The starting design was a nanobody with no well-defined position on its target, a SARP family transcriptional regulator from Actinomycetes (possibly just one domain of it). Every structure and binding effect described here came from computation rather than experiment.

Target sequence: MGWAQPGSAGPRTAVCASGKTGSGEGLRATAQLALFGGFELRLGGEKVGLPVHAQRVLAYLALRKMAGEECGRQVLAERLWENSSPERSSASLRTALWRIRRAGPELLAGDGDRVTLADYVEVDVDRFRRRAEAMLSGTGGTQAHVRTLCTAAELLPGWDEDWLLLCREQVRLLRLHTLEAVARRYCEQGRYPQAIDLILRVVAEEPLRESAQAILIEAHLGEGNAAEARRQFDRFAATLWRELELRPSAELGHRVGLPVCAATTRS

Starting nanobody: QVQLVESGGGLVQAGGSLRLSCAASGFTGTIKLMAWYRQAPGKEREWVAAIFTGNGNTKYADSVKGRFTISRDNAKNTVYLQMNSLKPEDTAVYYCYVNSDRQYWGQGTQVTVSA

In silico complex, binder last:
């Protein structure tokens, strides 16, 4: 997914020096859409208000573009006004699109029947996704980027939209998967306290996730805390049995108590 | 208490079919979304298909479009995943997911597709 965010600060500093006649000249160069923690649109650093249905359209388009999905006007109207007639939903969509274009005429792209969010609009969720994917591939991840994985902000909290339920879960799972990958890397590097700090967040949210429990146990073993590693295994095993009547993998059991030779400790 | 019970997994040859089901019980709130996720060995859990209970709309991951069909029995609160034209890369543990007052996950059912 796109490399839409420019790394240069030059054009933005030039906007700060612009004259007093044209309010929109430099502002088009920056557009920021926040969906974590609530809806917020900023053009040239200034907060821009939109009616609720315009917010819904813009948010939906941002999430669809992030997923690589094209969006036709008919589909958009149907999904966002599903309890209205086709005529009423089309009219509502036209009004919402008009409001968006009035606020920022270059915020939307597309031709004829297709509407999408313009590439230059910086979306916080998309930035999060791109950073997470870079960390998963091992090519990125500053300390600041790792800290953003630890945020608990929900996508558009309070919005009761069916299309958000799936998006929220996908973002949550991406965050957890990325935390686990970074923690595993810290563990491989012998940075056990840092690995534990990250992986405890994953374990707290998904205590039945064996891959995360394994990283926590390995980190304890790496610090020489065999008793804590076994205690953690025992807690995981008890919870897994109580909730699902399943047992941890034999591989994990070996790490905390099974001998190297043929003798197998019952788990 | 809330329970999600998956069934229908197993071993099947490439090109074959399987049907998964997930019986949902014990919910105190309105179920908004039912879905299937999967996790292959060494990979992260990924979304496969979803059905929205209010309007019956369905959505699919690109990797399964045209091959998988999600459906629901409203009377029994049971969601199904019909998997056709199965490929070895579909091998995974498949998880039932329900969103109501919060997220709920099933224990998973193994699907193995042999070459």
């Amino acid at each position: 997914m796109g490399w839409a965010q420019p790394g240069s600060a030059g054009p933005r500093t030039a906007v700060c020096a612009s004259g007093k006649t044209g309010s929109g000249e430099g502002l088009r160069a920056t557009a920021q859409l926040a969906l974590f923690g609530g809806f917020e649109l900023r053009l040239g650093g200034e907060k821009v208000g939109l009616p609720v249905h315009a917010q819904r359209v813009l948010a939906y388009l941002a999430l669809r573009k992030m997923a690589g999905e094209e969006c036709g006007r008919q589909v958009l109207a149907e999904r966002l006004w599903e309890n209205s007639s086709p005529e009423r939903s089309s009219a509502s969509l036209r009004t919402a699109l008009w409001r968006i274009r009035r606020a920022g005429p270059e915020l939307l792209a597309g031709d004829g029947d297709r509407v999408t969010l313009a590439d230059y609009v910086e979306v916080d969720v998309d930035r999060f996704r791109r950073r997470a994917e870079a960390m998963l591939s091992g090519t990125g991840g500053t300390q600041a980027h790792v800290r953003t994985l630890c945020t608990a902000a929900e996508l558009l909290p309070g919005w009761d939209e069916d299309w958000l339920l799936l998006c929220r879960e996908q973002v949550r799972l991406l965050r957890l998967h990325t935390l686990e990958a970074v923690a595993r890397r810290y563990c491989e590097q012998g940075r056990y306290p840092q690995a534990i700090d990250l992986i405890l967040r994953v374990v707290a949210e998904e205590p039945l996730r064996e891959s995360a429990q394994a990283i926590l146990i390995e980190a304890h073993l790496g610090e020489g805390n065999a008793a804590e590693a076994r205690r953690q295994f025992d807690r995981f095993a008890a919870t897994l049995w109580r909730e699902l009547e399943l047992r941890p993998s034999a591989e994990l059991g070996h790490r905390v108590g099974l001998p190297v030779c043929a003798a197998t400790t019952r788990s | 208490q809330v329970q999600l019970v998956e069934s229908g997994g197993g071993l099947v040859q490439a090109g074959g079919s399987l049907r998964l089901s997930c019986a949902a019980s014990g919910f105190t709130g309105t179920i908004k979304l039912m879905a299937w996720y999967r996790q292959a060995p060494g990979k992260e859990r990924e979304w496969v298909a979803a059905i929205f209970t209010g309007n019956g709309n369905t959505k699919y991951a690109d990797s399964v479009k045209g091959r998988f069909t999600i459906s629901r029995d409203n009377a029994k609160n049971t969601v199904y995943l019909q998997m056709n034209s199965l490929k070895p890369e579909d091998t995974a543990v498949y998880y039932c997911y329900v969103n109501s007052d919060r997220q709920y996950w099933g224990q998973g059912t193994q699907v193995t597709v042999s070459a």

Residues are numbered sequentially along each chain, not by an antibody scheme. All replacements were in the nanobody, each made on the best design so far, called the template.

The first design combined Ala50Met in CDR2 with Gln103Tyr in CDR3, neither position having a known partner. Predicted affinity decreased. The nanobody still had no reliable placement, so the contacts offered no explanation.

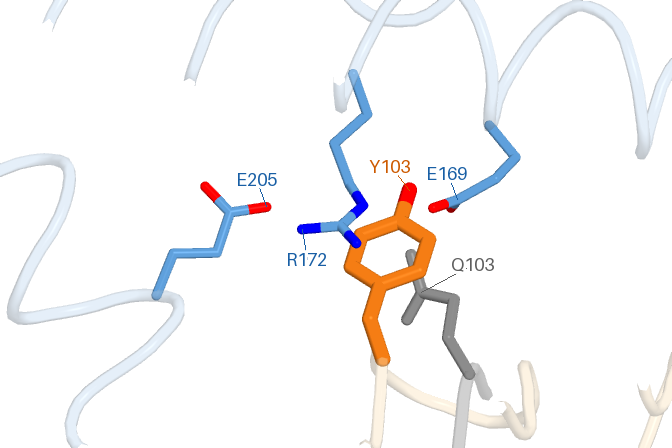
Gln103Tyr near target Glu169, Arg172 and Glu205, with the old side chain gray, the new one orange and target residues blue. In every panel, a dashed line is a polar contact in that particular model; the description keeps to bonds found in a majority of the models.

Leu33Arg/Phe52Tyr/Gln103Phe changed an unplaced residue in each CDR. This was a poorer predicted binder than the start. Its position also remained uncertain, and no single replacement could be blamed.

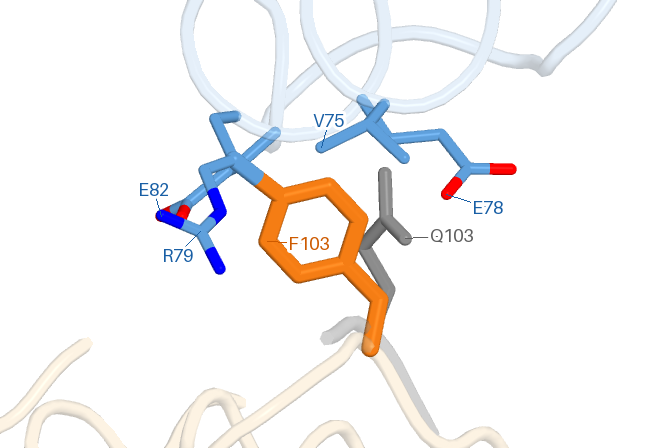
Gln103Phe with target Val75, Glu78, Arg79 and Glu82, the old binder laid onto the new pose.

Phe52Asn/Asn57Lys, again at positions without established contacts, made CDR2 more polar. Predicted affinity fell and no dependable pose emerged, leaving the starting sequence as the template.

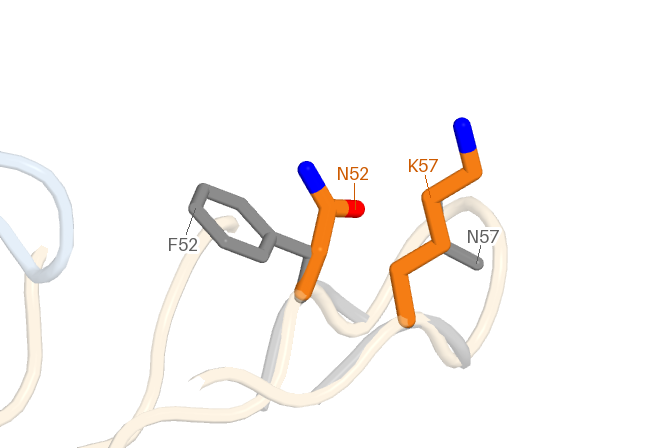
Phe52Asn/Asn57Lys, the old binder laid onto the new pose, with no target residue close enough to draw.

Leu33Phe/Lys59Gln enlarged a hydrophobic side chain in CDR1 and removed a charge from CDR2, neither with a defined partner. Predicted affinity increased, and this became the template. The nanobody now settled into place, with Phe33 against the target's helical Leu165 and Leu166, and Gln59 against target Trp163. Covering the leucines plausibly provided a hydrophobic anchor, although either replacement could have contributed.

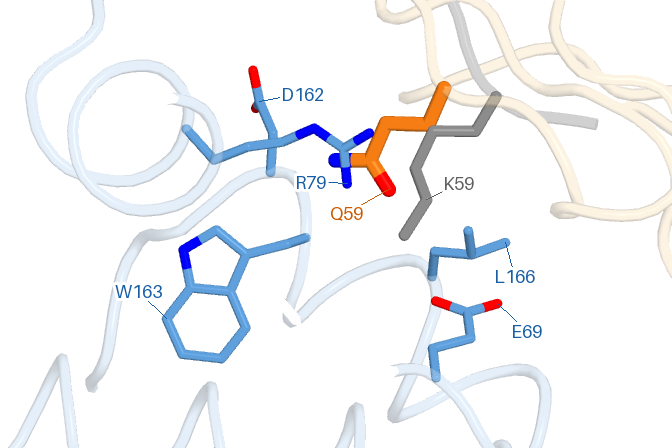
Lys59Gln among target Glu69, Arg79, Asp162, Trp163 and Leu166.

Tyr104Arg replaced a CDR3 residue that made no consistent contact with the target. Predicted affinity was essentially unchanged, and the template was kept. Arg104 did form a salt bridge with target Glu243, but an exposed ion pair may barely repay the cost of shedding water.

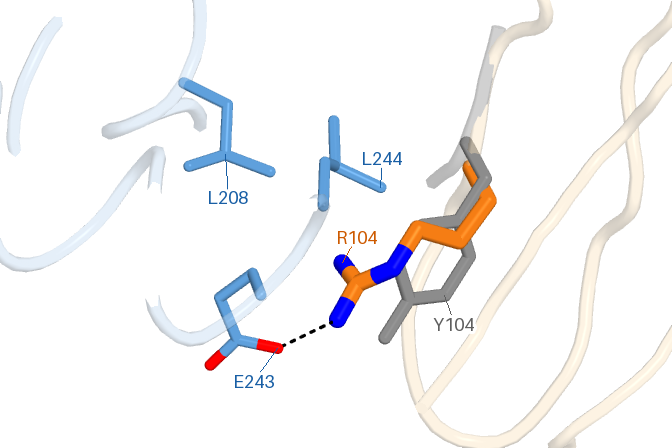
Tyr104Arg beside target Leu208, Glu243 and Leu244.

Phe33Tyr added a hydroxyl to the ring resting on target Leu165 and Leu166. The result was a poorer predicted binder, and its placement became uncertain. The leucine side chains offer no hydrogen-bond partner, so the hydroxyl was probably costly to accommodate.

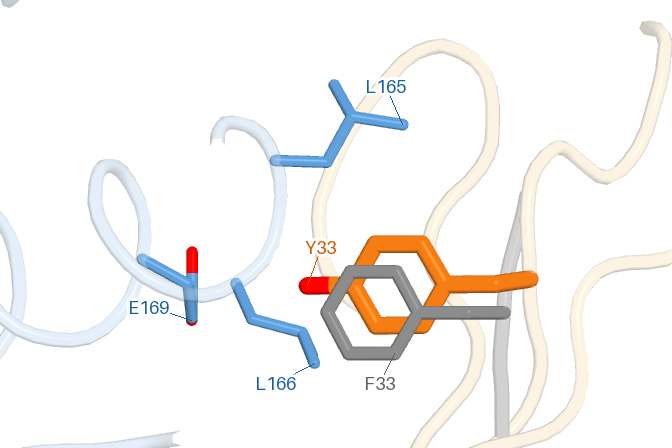
Phe33Tyr with target Leu165, Leu166 and Glu169.

Gln103Asn shortened a CDR3 side chain that lay against target Arg172 and hydrogen-bonded to it. Predicted affinity stayed about level, so Gln103 remained. The asparagine hydrogen-bonded to both Arg172 and Glu206 of the target but gave up the packing, apparently an even trade.

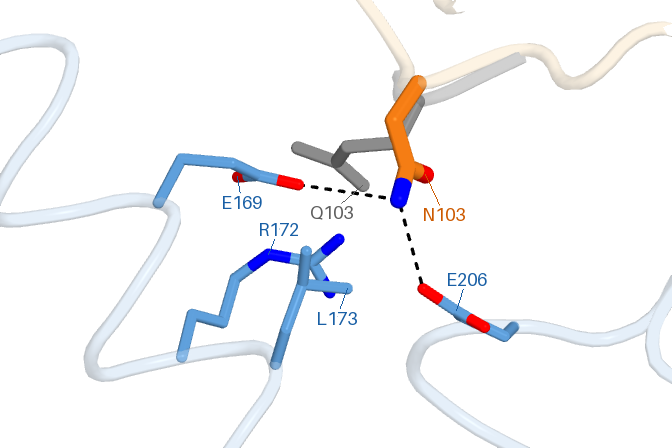
Gln103Asn near target Glu169, Arg172, Leu173 and Glu206.

Gly54Arg introduced a long, positive side chain at a CDR2 position with no regular partner. This design was a better predicted binder and took over as the template. Arg54 formed salt bridges with target Asp160 and Asp162 and a hydrogen bond to the Asp160 backbone, suggesting that its charge suited this acidic stretch. Elsewhere, nanobody Tyr37 gained a hydrogen bond to target Gln170, while nanobody Gln1 and Asp62 left target Glu245 and Glu69, respectively.

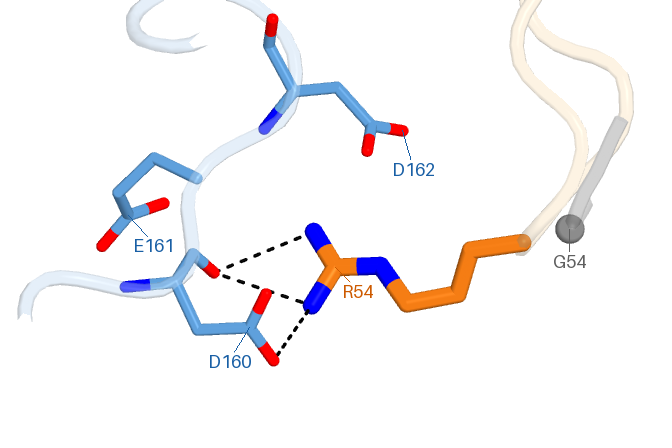
Gly54Arg beside target Asp160, Glu161 and Asp162.

Next came Phe33Tyr/Phe52Tyr/Asn99Ser. In the template, Phe33 covered target Leu165 and Leu166, Phe52 lay against Asp162 and Leu166, and Asn99 in CDR3 only grazed Glu169. Predicted affinity dropped sharply, and the pose was no longer well defined. Tyr33 was a reasonable suspect, having been unfavorable alone, but the other replacements could not be cleared.

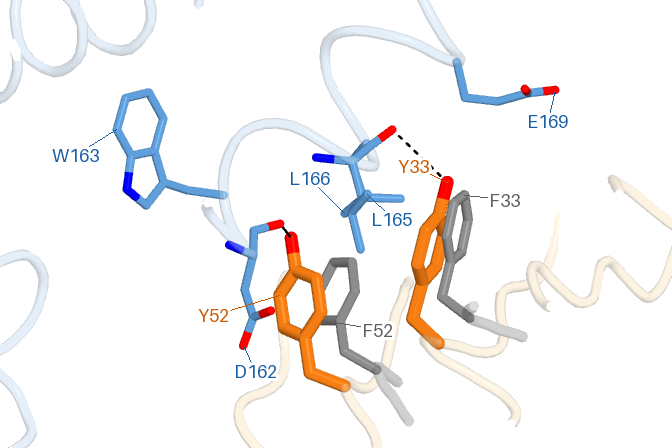
Phe33Tyr/Phe52Tyr with target Asp162, Trp163, Leu165, Leu166 and Glu169.

Phe52Asp/Gln59Ile exchanged the ring on target Asp162 and Leu166 for a carboxylate, and altered a glutamine that merely brushed target Met1, Arg79, Trp163 and Leu166. It was a much poorer predicted binder, with no trustworthy placement. Asp52 would have removed packing and brought negative charge close to target Asp162, a likely penalty, though Ile59 was not tested separately.

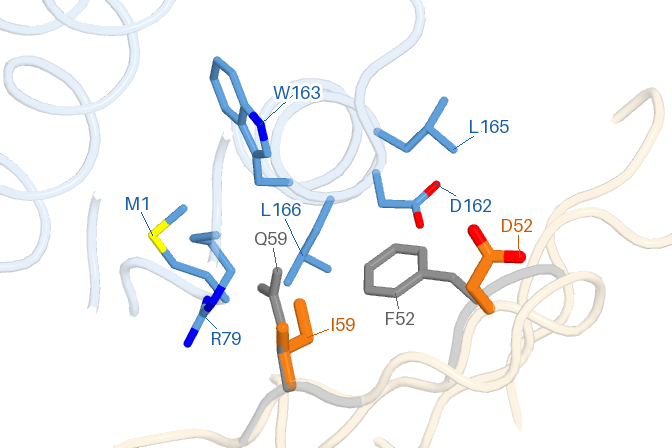
Gln59Ile/Phe52Asp laid onto the earlier design's pose, with target Met1, Arg79, Asp162, Trp163, Leu165 and Leu166.

Lys32Arg/Phe33Met/Phe52Tyr involved a CDR1 lysine in marginal contact with target Leu165, the ring on Leu165 and Leu166, and the ring on Asp162 and Leu166. Predicted affinity rose, and all three replacements entered the template. Arg32 lay along Leu165 and formed a salt bridge with target Asp160, Met33 retained both leucines, and Tyr52 rested on Asp162. Nanobody Asn55 lost its hydrogen bond to that aspartate. Further charge pairing with the hydrophobic cover preserved could explain the gain, but this design did not separate the contributions.

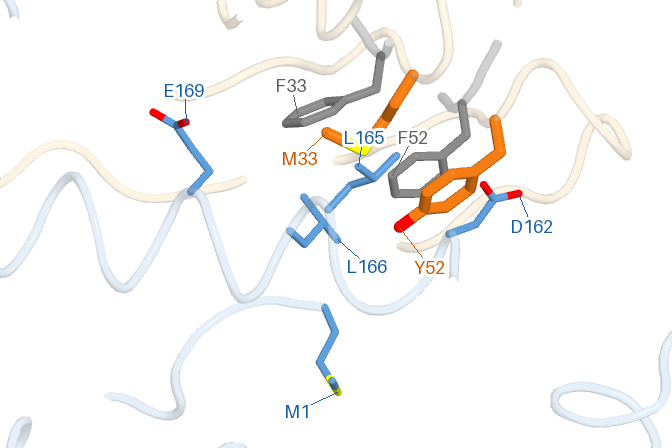
Phe33Met/Phe52Tyr with target Met1, Asp162, Leu165, Leu166 and Glu169.

Thr58Ile changed a CDR2 residue that had no lasting contact with the target. The outcome was a better predicted binder, which became the template. Ile58 made no steady contact either, but the framework's interactions shifted. Tyr37 now packed against target Glu169, Glu44 exchanged a hydrogen bond to target His177 for packing on Leu173, and Arg45 approached the like-charged target Arg172. Nanobody Asp62 and Lys65 both left target Glu69, ending a repulsion and a salt bridge. The benefit was presumably indirect, and these mixed changes did not clearly account for it.

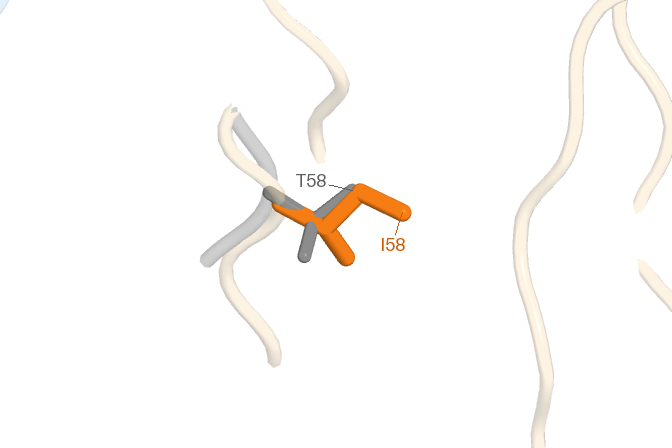
Thr58Ile, with no target residue close enough to draw.

Met33Leu/Arg54Gly/Gln59Lys restored three starting residues. Met33 had covered target Leu165 and Leu166, Arg54 by now paired with Glu82 and Asp162, and Gln59 lightly touched Arg64 and Leu166. Predicted affinity decreased steeply, and the nanobody lost its defined position. Removing the salt bridges probably contributed, perhaps compounded by altered leucine packing or by a lysine near target Arg64.

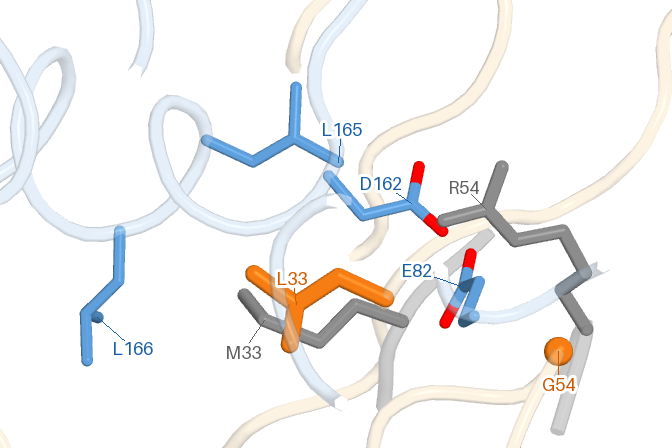
Met33Leu/Arg54Gly with target Glu82, Asp162, Leu165 and Leu166.

Arg54Gly alone removed the side chain bridging target Glu82 and Asp162. Predicted affinity declined. The nanobody stayed in place, but Gly54 had no consistent partner, nanobody Glu44 lost target Leu173 and Arg209, and nanobody Tyr37 traded packing on target Glu169 for a hydrogen bond to Gln170. With the earlier gain from Gly54Arg, this supported a direct role for the arginine. The milder loss here also implied that position 33, position 59 or both mattered in the triple reversion.

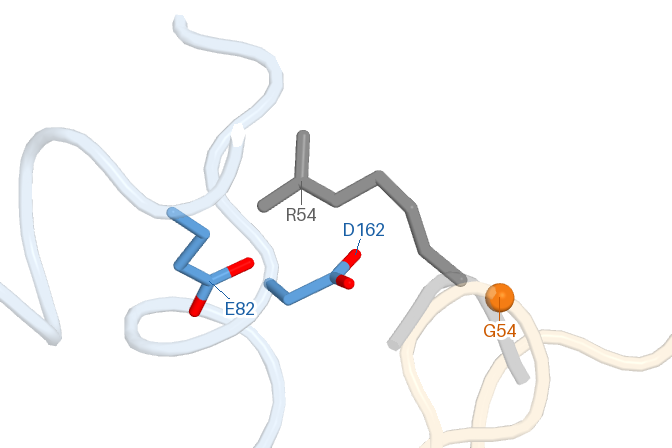
Arg54Gly beside target Glu82 and Asp162.

Tyr52Phe took the hydroxyl off the ring lying against target Asp162. This gave a poorer predicted binder, even though Phe52 reached target Leu165 and Leu166 as well as Asp162. Meanwhile nanobody Glu44 lost target Leu173 and Arg209, Arg45 moved away from target Arg172, and Asp62 approached the like-charged target Glu69. Tyrosine may therefore have favored a better overall seating, although no hydrogen bond from its hydroxyl was evident.

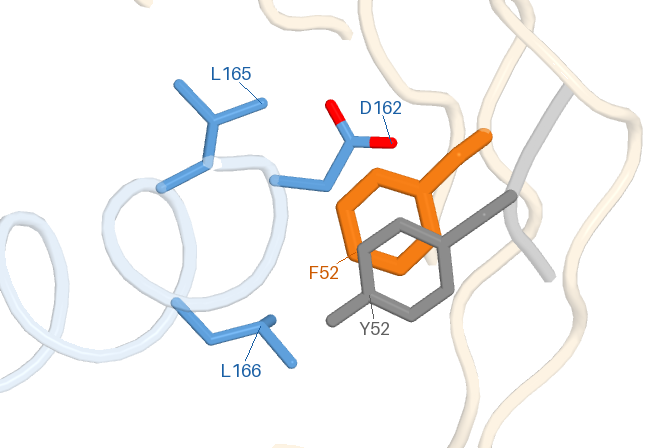
Tyr52Phe with target Asp162, Leu165 and Leu166.

Tyr52Met/Arg54Gly/Tyr97Arg replaced the ring on target Asp162, the arginine paired with Glu82 and Asp162, and a CDR3 tyrosine that packed against and hydrogen-bonded to Glu169. A large decrease in predicted affinity followed, and the placement became unreliable. The loss exceeded that from Arg54Gly alone, suggesting that at least one tyrosine supplied something its substitute could not.

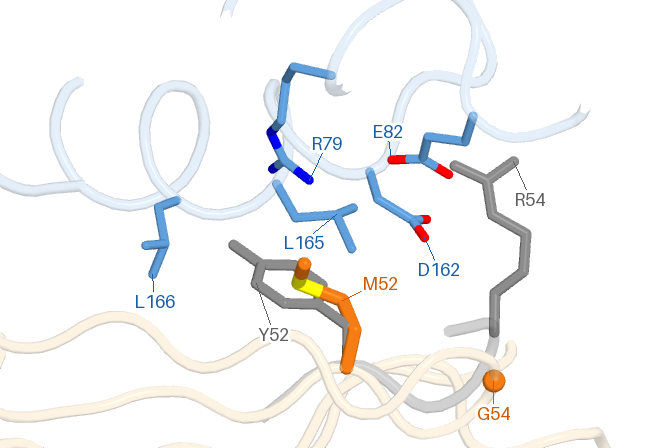
Tyr52Met/Arg54Gly laid onto the earlier design's pose, with target Arg79, Glu82, Asp162, Leu165 and Leu166.

Arg32Trp put a bulky neutral ring in place of the arginine that lay along target Leu165 and formed salt bridges with Asp160 and Asp162. It was a far poorer predicted binder. The nanobody adopted a different pose, with Trp32 against target Arg79. Lost charge pairing, added bulk or both probably made the earlier arrangement unfavorable.

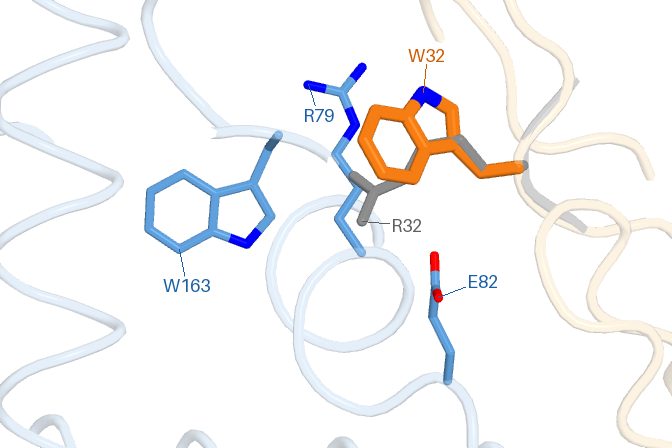
Arg32Trp with target Arg79, Glu82 and Trp163, the old binder laid onto the new pose.

The best design overall was thus the template established by Thr58Ile, carrying Lys32Arg/Leu33Met/Phe52Tyr/Gly54Arg/Thr58Ile/Lys59Gln. It was a much better predicted binder than the start, and its interface was modelled with confidence.

Final nanobody: QVQLVESGGGLVQAGGSLRLSCAASGFTGTIRMMAWYRQAPGKEREWVAAIYTRNGNIQYADSVKGRFTISRDNAKNTVYLQMNSLKPEDTAVYYCYVNSDRQYWGQGTQVTVSA

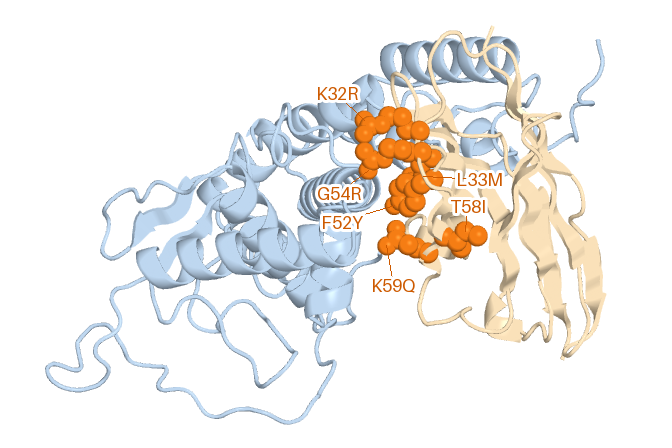
The whole final complex, with the target pale blue, the binder pale orange and side chains that differ from the start as orange spheres.

On this target, the predictions favored positive charge facing the acidic Glu82, Asp160 and Asp162, next to hydrophobic cover for Leu165 and Leu166. Nanobody Arg32 and Arg54 supplied the charge, with Asn55 hydrogen-bonding to target Glu82. Position 33 worked with methionine or phenylalanine over the leucines, and framework Trp47 also covered Leu166. At position 52, tyrosine was preferred to phenylalanine in the final setting. Ile58 helped without a steady contact, whereas Gln59 was never tested alone.

Further along the target helix, the favored design placed Tyr37, Tyr97 and Trp105 against target Glu169, with Tyr37 and Trp105 also covering Leu173. Nanobody Glu44 and Arg45 formed salt bridges with target Arg209 and Glu206, respectively, while Gln103 lay against target Arg172 and Gln107 against Leu244. Most of these positions were not varied, so their preferences remained less certain.

The predictions argued against tyrosine at 33, tryptophan at 32, glycine at 54 and, more tentatively, an acidic residue at 52. Extra polar contacts from 103 or 104 brought no clear benefit. What they favored most consistently was keeping the target's leucines covered and its neighboring carboxylates paired with arginine.